# Reading the interface of a minibinder against an N-acetyltransferase domain

The binder covers a target surface made of a helical stretch, several strands and neighbouring loops, with a mix of charged, polar and hydrophobic side chains. The target is a bacterial N-acetyltransferase domain-containing protein, possibly just one domain of it.

Target sequence: MFVIEEVKSEDQKMAVVAEILKDLPEWFGIPESTQAYIEGAKDLRVWAAYQESDVVGFISLSYSSEECAEIDCLGVKKSFQGQGIGRELITTIEREAVKQVDYLQVKTVAEGSNKDYDRTNVFYRSLGFKKLEIFPQLWDLKNPCQILIKKIN

The starting design is an 87-residue minibinder that meets it with two helices.

Starting sequence: MSRRRLSRRERRREKEEFLEIARVYAKSHRAERERLRRRLKRLRDSGGNGPETRRTKRYLRRELRRLEIDYRYFLRYVRRKLEYYEQ

Predicted structure:
Amino acid sequence: MFVIEEVKSEDQKMAVVAEILKDLPEWFGIPESTQAYIEGAKDLRVWAAYQESDVVGFISLSYSSEECAEIDCLGVKKSFQGQGIGRELITTIEREAVKQVDYLQVKTVAEGSNKDYDRTNVFYRSLGFKKLEIFPQLWDLKNPCQILIKKIN
Amino acid sequence: MSRRRLSRRERRREKEEFLEIARVYAKSHRAERERLRRRLKRLRDSGGNGPETRRTKRYLRRELRRLEIDYRYFLRYVRRKLEYYEQ
């Protein structure tokens, strides 16, 4: 059983993000990118999932426009994946985001490029996110970016 | 599986839905650029120049350049989709 709570302290936001992303090098293996997510979290709203007293996952949310919020980063420790934690984190931020915006978006690696990201795409699609059908942005040729968006209101 | 040809009413509805989402994305994209610019400015103004801060600045500059490139691709994509709906 896990509990989701908003993390308010800037230092705690960074600590949570750092701890989870350290467990996920397969998705967050570029040090500069990882550091930017950690540093950026202090400016964002962050929710953490806890099992007992251990942090096992998080989600960070950016309110980038009047109409759309973005999932900046979402992570669940590997040994806790497949237990519905990611779904509950997204559900939690949807309840908060609908108070201010009509859309929720996320960037991920395009389908067909990487099996780990294929599961991520299935996950978001099961939650009602739809592809914007933008051809891969040139992050790099191996990991093309795909935008997924959901109308939440 | 091959896609069915859309009726005129279906094309109009899909076009309108696409344009709404494209507008929302364009607005979010501009806001993200501004957010990254503000973060970069804060790092410059704070005066810190340790290795971690320099690494973060380089990353943010690269991300800003990538967003500019992404926007050009997005505009081409919008143009292609509009041509599709006009068939």
């Amino acid at each position: 059983m896990f509990v989701i709570e908003e993390v308010k302290s800037e230092d705690q936001k960074m600590a949570v993000v750092a701890e989870i992303l350290k467990d996920l090098p397969e998705w967050f293996g570029i040090p500069e990118s990882t550091q930017a997510y950690i540093e950026g979290a202090k400016d964002l709203r962050v929710w953490a999932a806890y099992q007992e007293s251990d942090v096992v996952g998080f989600i960070s949310l950016s309110y980038s426009s009047e109409e759309c919020a973005e999932i900046d980063c979402l992570g669940v420790k590997k040994s806790f994946q497949g237990q519905g934690i990611g779904r509950e984190l997204i559900t939690t931020i949807e309840r908060e985001a609908v108070k201010q915006v009509d859309y929720l978006q996320v960037k991920t690696v395009a389908e067909g490029s990487n099996k780990d990201y294929d599961r991520t795409n299935v996950f978001y699609r099961s939650l009602g996110f739809k592809k914007l059908e933008i051809f891969p942005q040139l992050w790099d040729l191996k990991n093309p970016c795909q935008i997924l968006i959901k109308k939440i209101n | 599986m091959s896609r069915r040809r859309l009726s005129r009413r279906e094309r109009r509805r899909e076009k309108e839905e696409f344009l709404e989402i494209a507008r929302v994305y364009a607005k979010s994209h501009r806001a993200e650029r501004e957010r990254l610019r503000r973060r970069l400015k804060r790092l410059r103004d704070s005066g810190g120049n340790g290795p971690e801060t320099r690494r973060t600045k380089r990353y943010l500059r690269r991300e800003l350049r990538r967003l500019e490139i992404d926007y050009r691709y997005f505009l081409r994509y919008v143009r292609r989709k509009l041509e599709y709906y006009e068939q």

All structures and outcomes here are computed predictions rather than measurements. Each step edits the parent sequence, meaning the best design so far, and is compared with it. Edits always refer to binder residues.

## Step 1. Glu32Gln/Asp70Glu

Is Glu32Gln/Asp70Glu deleterious to binding of the target?

Prediction: No, it is advantageous. In the first helix, binder Glu32 forms a salt bridge with target Lys107 but sits near the like charge of target Glu70. Neutral glutamine hydrogen-bonds to both. In the second helix, binder Asp70 only grazes target Trp139, whereas the longer glutamate reaches target Lys107.

The pair plausibly removes a repulsion while keeping a partner for the lysine, though neither edit can be credited alone. Both enter the parent sequence.

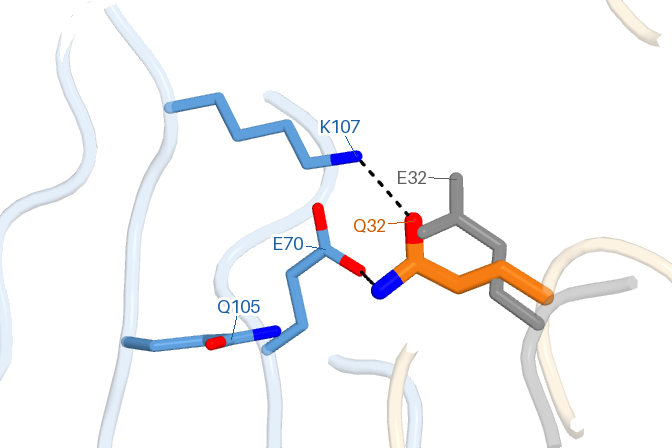
Glu32Gln near target Glu70, Gln105 and Lys107, with the old side chain gray, the new one orange and target residues blue. Here and below, any dashes link polar atoms that lie close in one sampled model; some don't hold up in repeat predictions, and the text doesn't count them.

## Step 2. Tyr73Phe

Is Tyr73Phe tolerated without loss of affinity?

Prediction: Yes, with affinity about unchanged. Tyr73, in the binder's second helix, lies against target Pro136 and Gln137, while phenylalanine rests on Leu138 of the same loop. The hydroxyl seems dispensable. With no clear gain, the parent sequence stays.

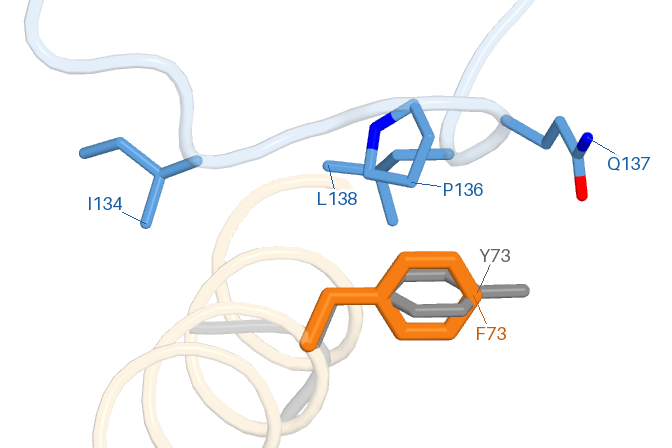
Tyr73Phe beside target Ile134, Pro136, Gln137 and Leu138.

## Step 3. Tyr73Leu

Will Tyr73Leu let the binder engage the target more strongly?

Prediction: No, about as strongly. Leucine gives up the ring's contacts with target Pro136 and Gln137 and finds no lasting replacement, which suggests those contacts contribute little. Tyrosine is retained.

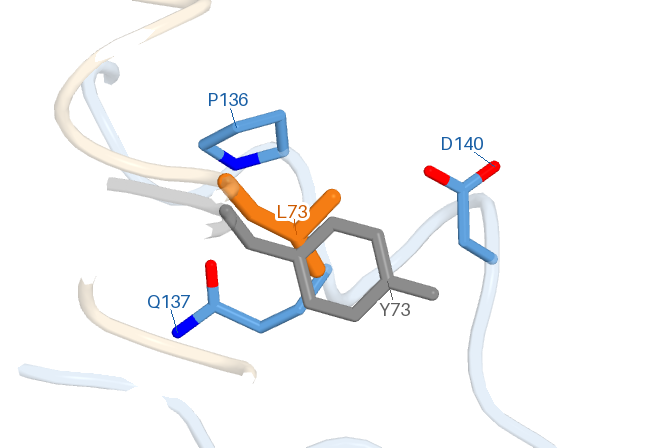
Tyr73Leu with target Pro136, Gln137 and Asp140.

## Step 4. Tyr25Phe/Arg42Lys

What would you expect Tyr25Phe/Arg42Lys to do to the strength of binding, if anything?

Prediction: Probably nothing. Both edits lie in the first helix. Phe25 keeps the tyrosine's packing against target Leu132 and Ile147 and adds Ile134, while binder Lys42 preserves the arginine's salt bridge with target Asp43. An aromatic ring still meets hydrophobic side chains and a positive charge still meets an acid, which probably explains the similar result. Neither edit is kept.

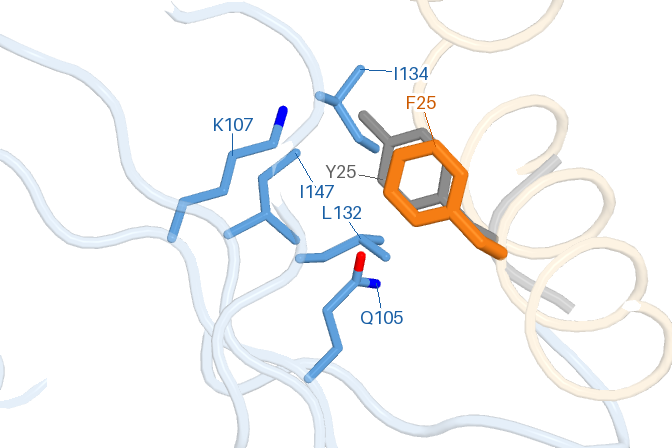
Tyr25Phe among target Gln105, Lys107, Leu132, Ile134 and Ile147.

## Step 5. Lys27Met/Phe74His

Is the Lys27Met/Phe74His variant worth synthesizing if the goal is tighter binding?

Prediction: No, it probably binds worse. In the parent sequence, Lys27 on the first helix pairs with target Glu67, and Phe74 on the second rests against target Ile134. The variant cannot be placed reliably, so its contacts are unknown. Methionine removes a charge and histidine brings polarity to a hydrophobic contact; either could be responsible. Both are discarded.

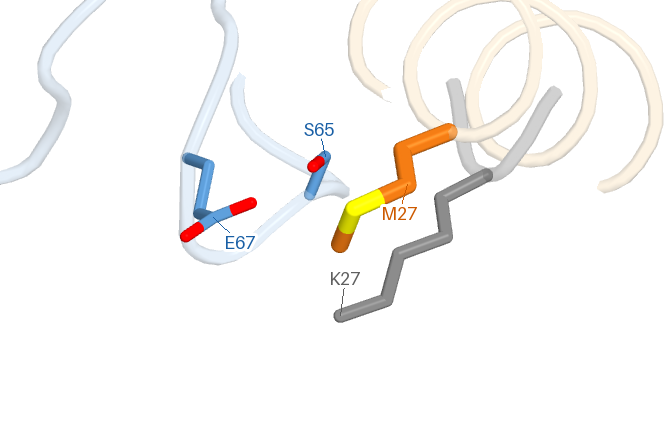
Lys27Met near target Ser65 and Glu67.

## Step 6. Tyr77Arg

Is Tyr77Arg likely to strengthen binding?

Prediction: Yes, likely. Tyr77, in the binder's second helix, hydrogen-bonds to the backbone of target Glu133 and leans on that residue and Ile134. Arginine lies along target Ile134 and Pro136 instead, and binder Tyr25 gains contact with target Phe135.

No salt bridge appears for the arginine here, so the benefit may come from its long, flexible side chain fitting the loop better. Arg77 joins the parent sequence.

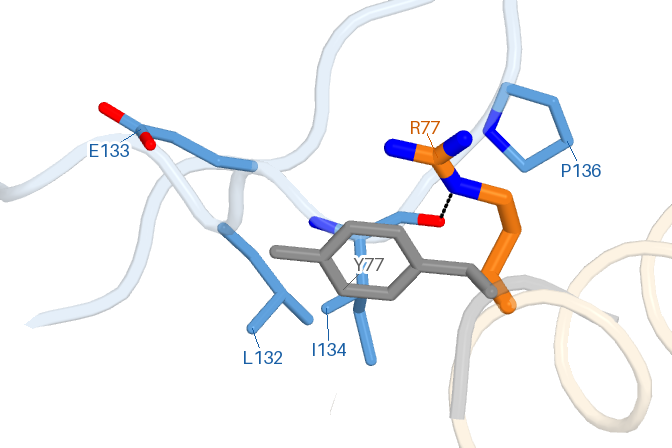
Tyr77Arg alongside target Leu132, Glu133, Ile134 and Pro136.

## Step 7. Tyr25Ala/Ser28Leu

Is Tyr25Ala/Ser28Leu deleterious to binding of the target?

Prediction: Yes, severely. On the binder's first helix, Tyr25 covers target Leu132, Phe135 and Ile147, while Ser28 hydrogen-bonds to target Ser64 and Gln105. The variant has no dependable position on the target.

Alanine would leave hydrophobic surface uncovered, and leucine would crowd a polar site without supplying hydrogen bonds. Their separate costs are unknown, and the pair is rejected.

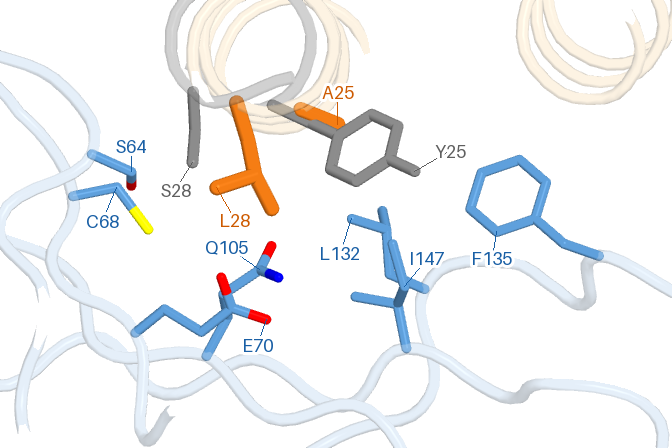
Tyr25Ala/Ser28Leu with target Ser64, Gln105, Leu132, Phe135 and Ile147.

## Step 8. Lys27Ile

Is Lys27Ile tolerated without loss of affinity?

Prediction: No, some affinity is lost. Isoleucine touches target Glu67 and Tyr103 but cannot reproduce the lysine's salt bridge with Glu67. The binder shifts, its Arg23 also loses a salt bridge to that glutamate, and its Ile21 moves from target Tyr103 to Ile134.

Together with step 5, this suggests that hydrophobic contact is a poor substitute for charge pairing here. Lys27 stays.

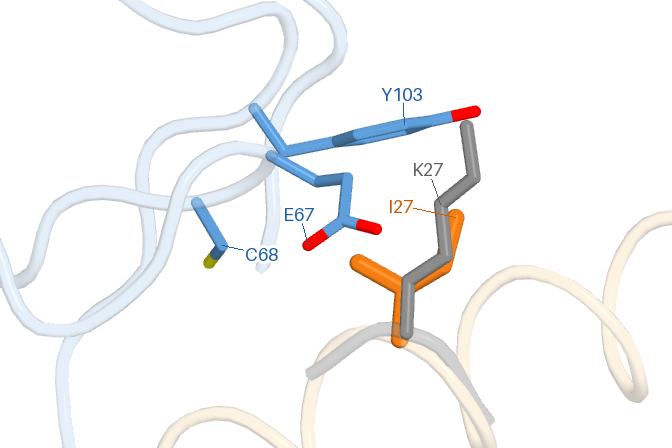
Lys27Ile near target Glu67, Cys68 and Tyr103, with the old binder laid onto the new pose.

## Step 9. Glu70Asn

Will Glu70Asn let the binder engage the target more strongly?

Prediction: No, less strongly. Binder Glu70 forms a salt bridge with target Lys107 and nestles against Phe135 and Leu138. The shorter, uncharged asparagine instead meets target Pro136 and hydrogen-bonds to the backbone of Gln137.

Binder Lys81 gains a salt bridge with target Glu133, but this apparently does not make up for the glutamate's reach and charge. The edit is dropped.

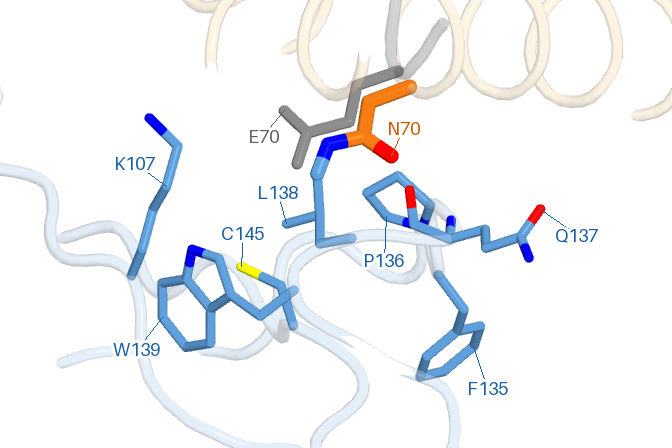
Glu70Asn with target Lys107, Phe135, Pro136, Gln137 and Leu138.

## Step 10. Tyr59Asp

What effect, if any, would you expect Tyr59Asp to have on binding strength?

Prediction: It probably weakens binding. From the binder's second helix, Tyr59 spreads across target Glu32, Ser33 and Ala36 and hydrogen-bonds to Ser33. Aspartate holds no lasting contact with the target.

Binder Glu20 gains contacts with target Tyr103 and Lys151, but losing the broad ring against the target helix seems to matter more. The parent sequence is unchanged.

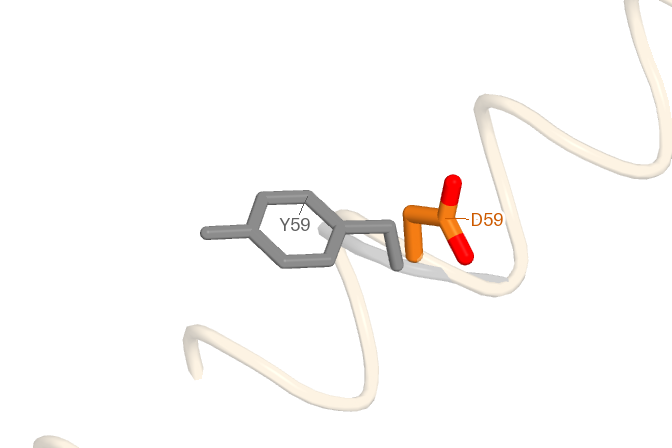
Tyr59Asp with the old binder laid onto the new pose, and no target residue close enough to be drawn.

## Step 11. Ile21Asn/Val24Trp

For tighter binding, is Ile21Asn/Val24Trp worth synthesizing?

Prediction: No, it probably binds far worse. Binder Ile21 and Val24, a turn apart on the first helix, both press against target Tyr103, and the valine also meets target Glu67 and Cys68. No reliable arrangement emerges for the variant.

Asparagine may be too polar for this patch, tryptophan too bulky, or both. Neither is carried forward.

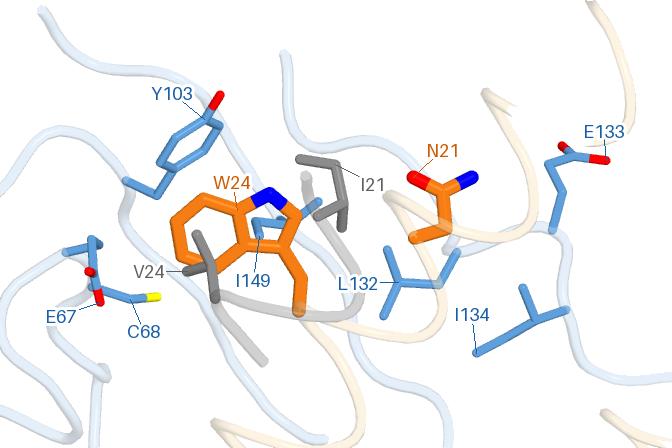
Ile21Asn/Val24Trp with target Glu67, Cys68, Tyr103, Leu132 and Ile149.

## Step 12. Leu67Trp

Is Leu67Trp likely to strengthen binding?

Prediction: No, it probably weakens it. Leu67, in the binder's second helix, only brushes target Lys107. Tryptophan makes fuller contact, but the salt bridge between that lysine and binder Glu70 disappears. The large ring may be displacing a more useful interaction, and leucine remains.

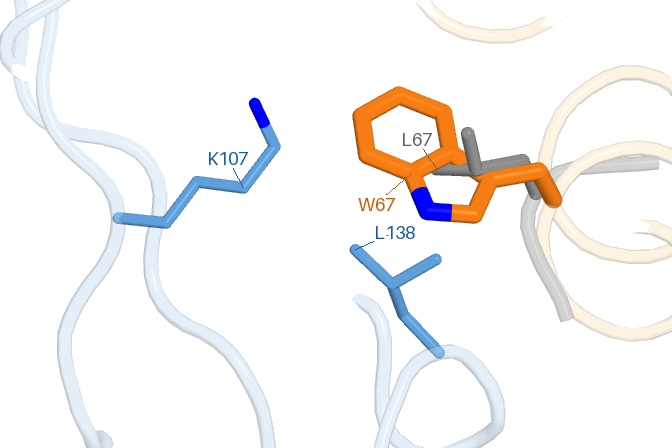
Leu67Trp beside target Lys107 and Leu138.

## Step 13. Glu70Asn/Lys81Leu

Is Glu70Asn/Lys81Leu deleterious to binding of the target?

Prediction: Yes, strongly so. The variant removes binder Glu70, with its contacts to target Lys107, Phe135 and Leu138, and cannot be positioned with confidence. Lys81, further along the second helix, has no persistent target contact in the parent sequence.

The drop is larger than with Glu70Asn alone. In step 9, Lys81 paired with target Glu133, so leucine may remove a fallback, although Lys81Leu is not tested by itself. Both edits are rejected.

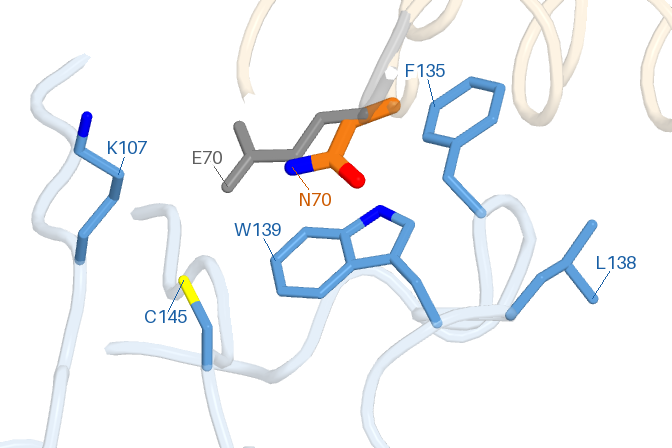
Glu70Asn with target Lys107, Phe135, Leu138, Trp139 and Cys145.

## Step 14. Tyr73Gly

Is Tyr73Gly tolerated without loss of affinity?

Prediction: No, affinity falls. Binder Tyr73 rests on target Leu138 in this parent sequence, whereas glycine scarcely reaches target Pro136. Binder Glu70 also loses its salt bridge with target Lys107.

Since leucine was tolerated without a steady contact, lost packing alone is an unlikely explanation. Glycine may instead loosen the helix that positions Glu70. Tyrosine stays.

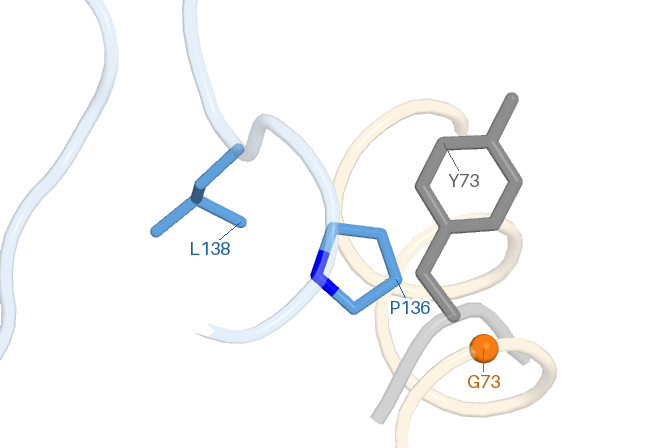
Tyr73Gly near target Pro136 and Leu138.

## Step 15. Tyr59Gln

Will Tyr59Gln let the binder engage the target more strongly?

Prediction: No, less strongly. Glutamine only skims target Glu32, giving up the tyrosine's packing across that helix and its hydrogen bond to target Ser33. Neutral glutamine and acidic aspartate both fall short, which points to the missing tyrosine more than to charge repulsion. The edit is not kept.

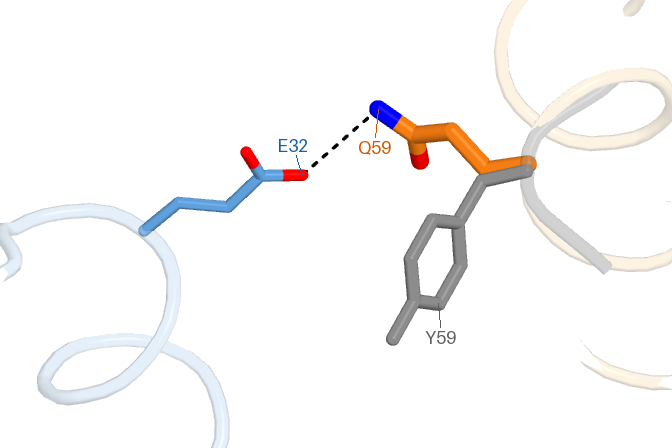
Tyr59Gln near target Glu32, with the old binder laid onto the new pose.

## Step 16. Glu52Leu

What would you expect Glu52Leu to do to the strength of binding, if anything?

Prediction: Probably strengthen it, by a large margin. Glu52, early in the binder's second helix, touches and hydrogen-bonds to target Gln35. Leucine gives up the hydrogen bond but packs against both Gln35 and target Pro31. Salt bridges also appear from binder Arg55 to target Glu32 and from binder Arg35 to target Asp72.

A nonpolar side chain plausibly suits the proline, and removing a negative charge near this acidic helix may free Arg55 to pair with it. Leu52 enters the parent sequence.

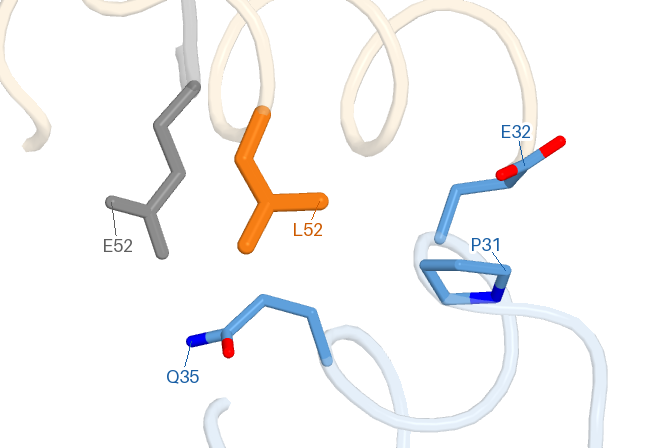
Glu52Leu beside target Pro31, Glu32 and Gln35.

## Step 17. Tyr73Leu

With this parent sequence, is Tyr73Leu worth synthesizing for tighter binding?

Prediction: Probably not; binding looks unchanged. Binder Tyr73 now touches target Pro136, and leucine again has no lasting contact. As in step 3, the ring appears optional. The parent sequence stays.

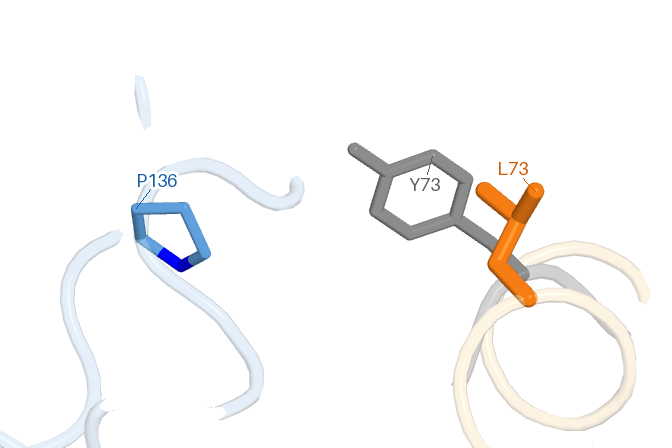
Tyr73Leu near target Pro136.

## The resulting design

The best design overall comes from step 16 and carries Glu32Gln/Glu52Leu/Asp70Glu/Tyr77Arg. It is predicted to bind far better than the starting design, with a confidently modelled interface.

Final sequence: MSRRRLSRRERRREKEEFLEIARVYAKSHRAQRERLRRRLKRLRDSGGNGPLTRRTKRYLRRELRRLEIEYRYFLRRVRRKLEYYEQ

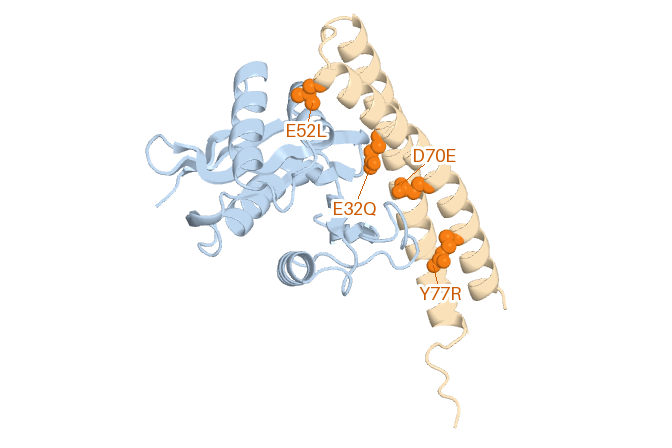
The whole final complex, with the target pale blue, the binder pale orange and side chains that differ from the start as orange spheres.

## What this target wants from a binder

On the binder's first helix, the predictions favor compact hydrophobic residues at 21 and 24 against target Tyr103, an aromatic ring at 25 near target Phe135 and Ile147, and a small polar residue at 28 for target Ser64 and Gln105. These preferences rest on paired edits. Lysine is favored at binder position 27, near target Glu67, and the final model pairs binder Arg35, Arg39, Arg42 and Arg55 with target acids.

On the second helix, the predictions favor leucine at 52 and tyrosine at 59 against the target helix, and arginine at 77 along target Ile134 and Pro136. They also favor glutamate at binder position 70, introduced together with Gln32. Its salt bridge to target Lys107 is not evident in the final model, where it packs against target Leu138, so length may matter as well as charge. Binder position 73 accepts tyrosine, phenylalanine or leucine.

In the binder, the predictions argue against isoleucine at 27, aspartate or glutamine at 59, tryptophan at 67, asparagine at 70 and glycine at 73. The largest predicted losses come from disrupting the 21/24 or 25/28 pairs, or from replacing Glu70 and Lys81 together.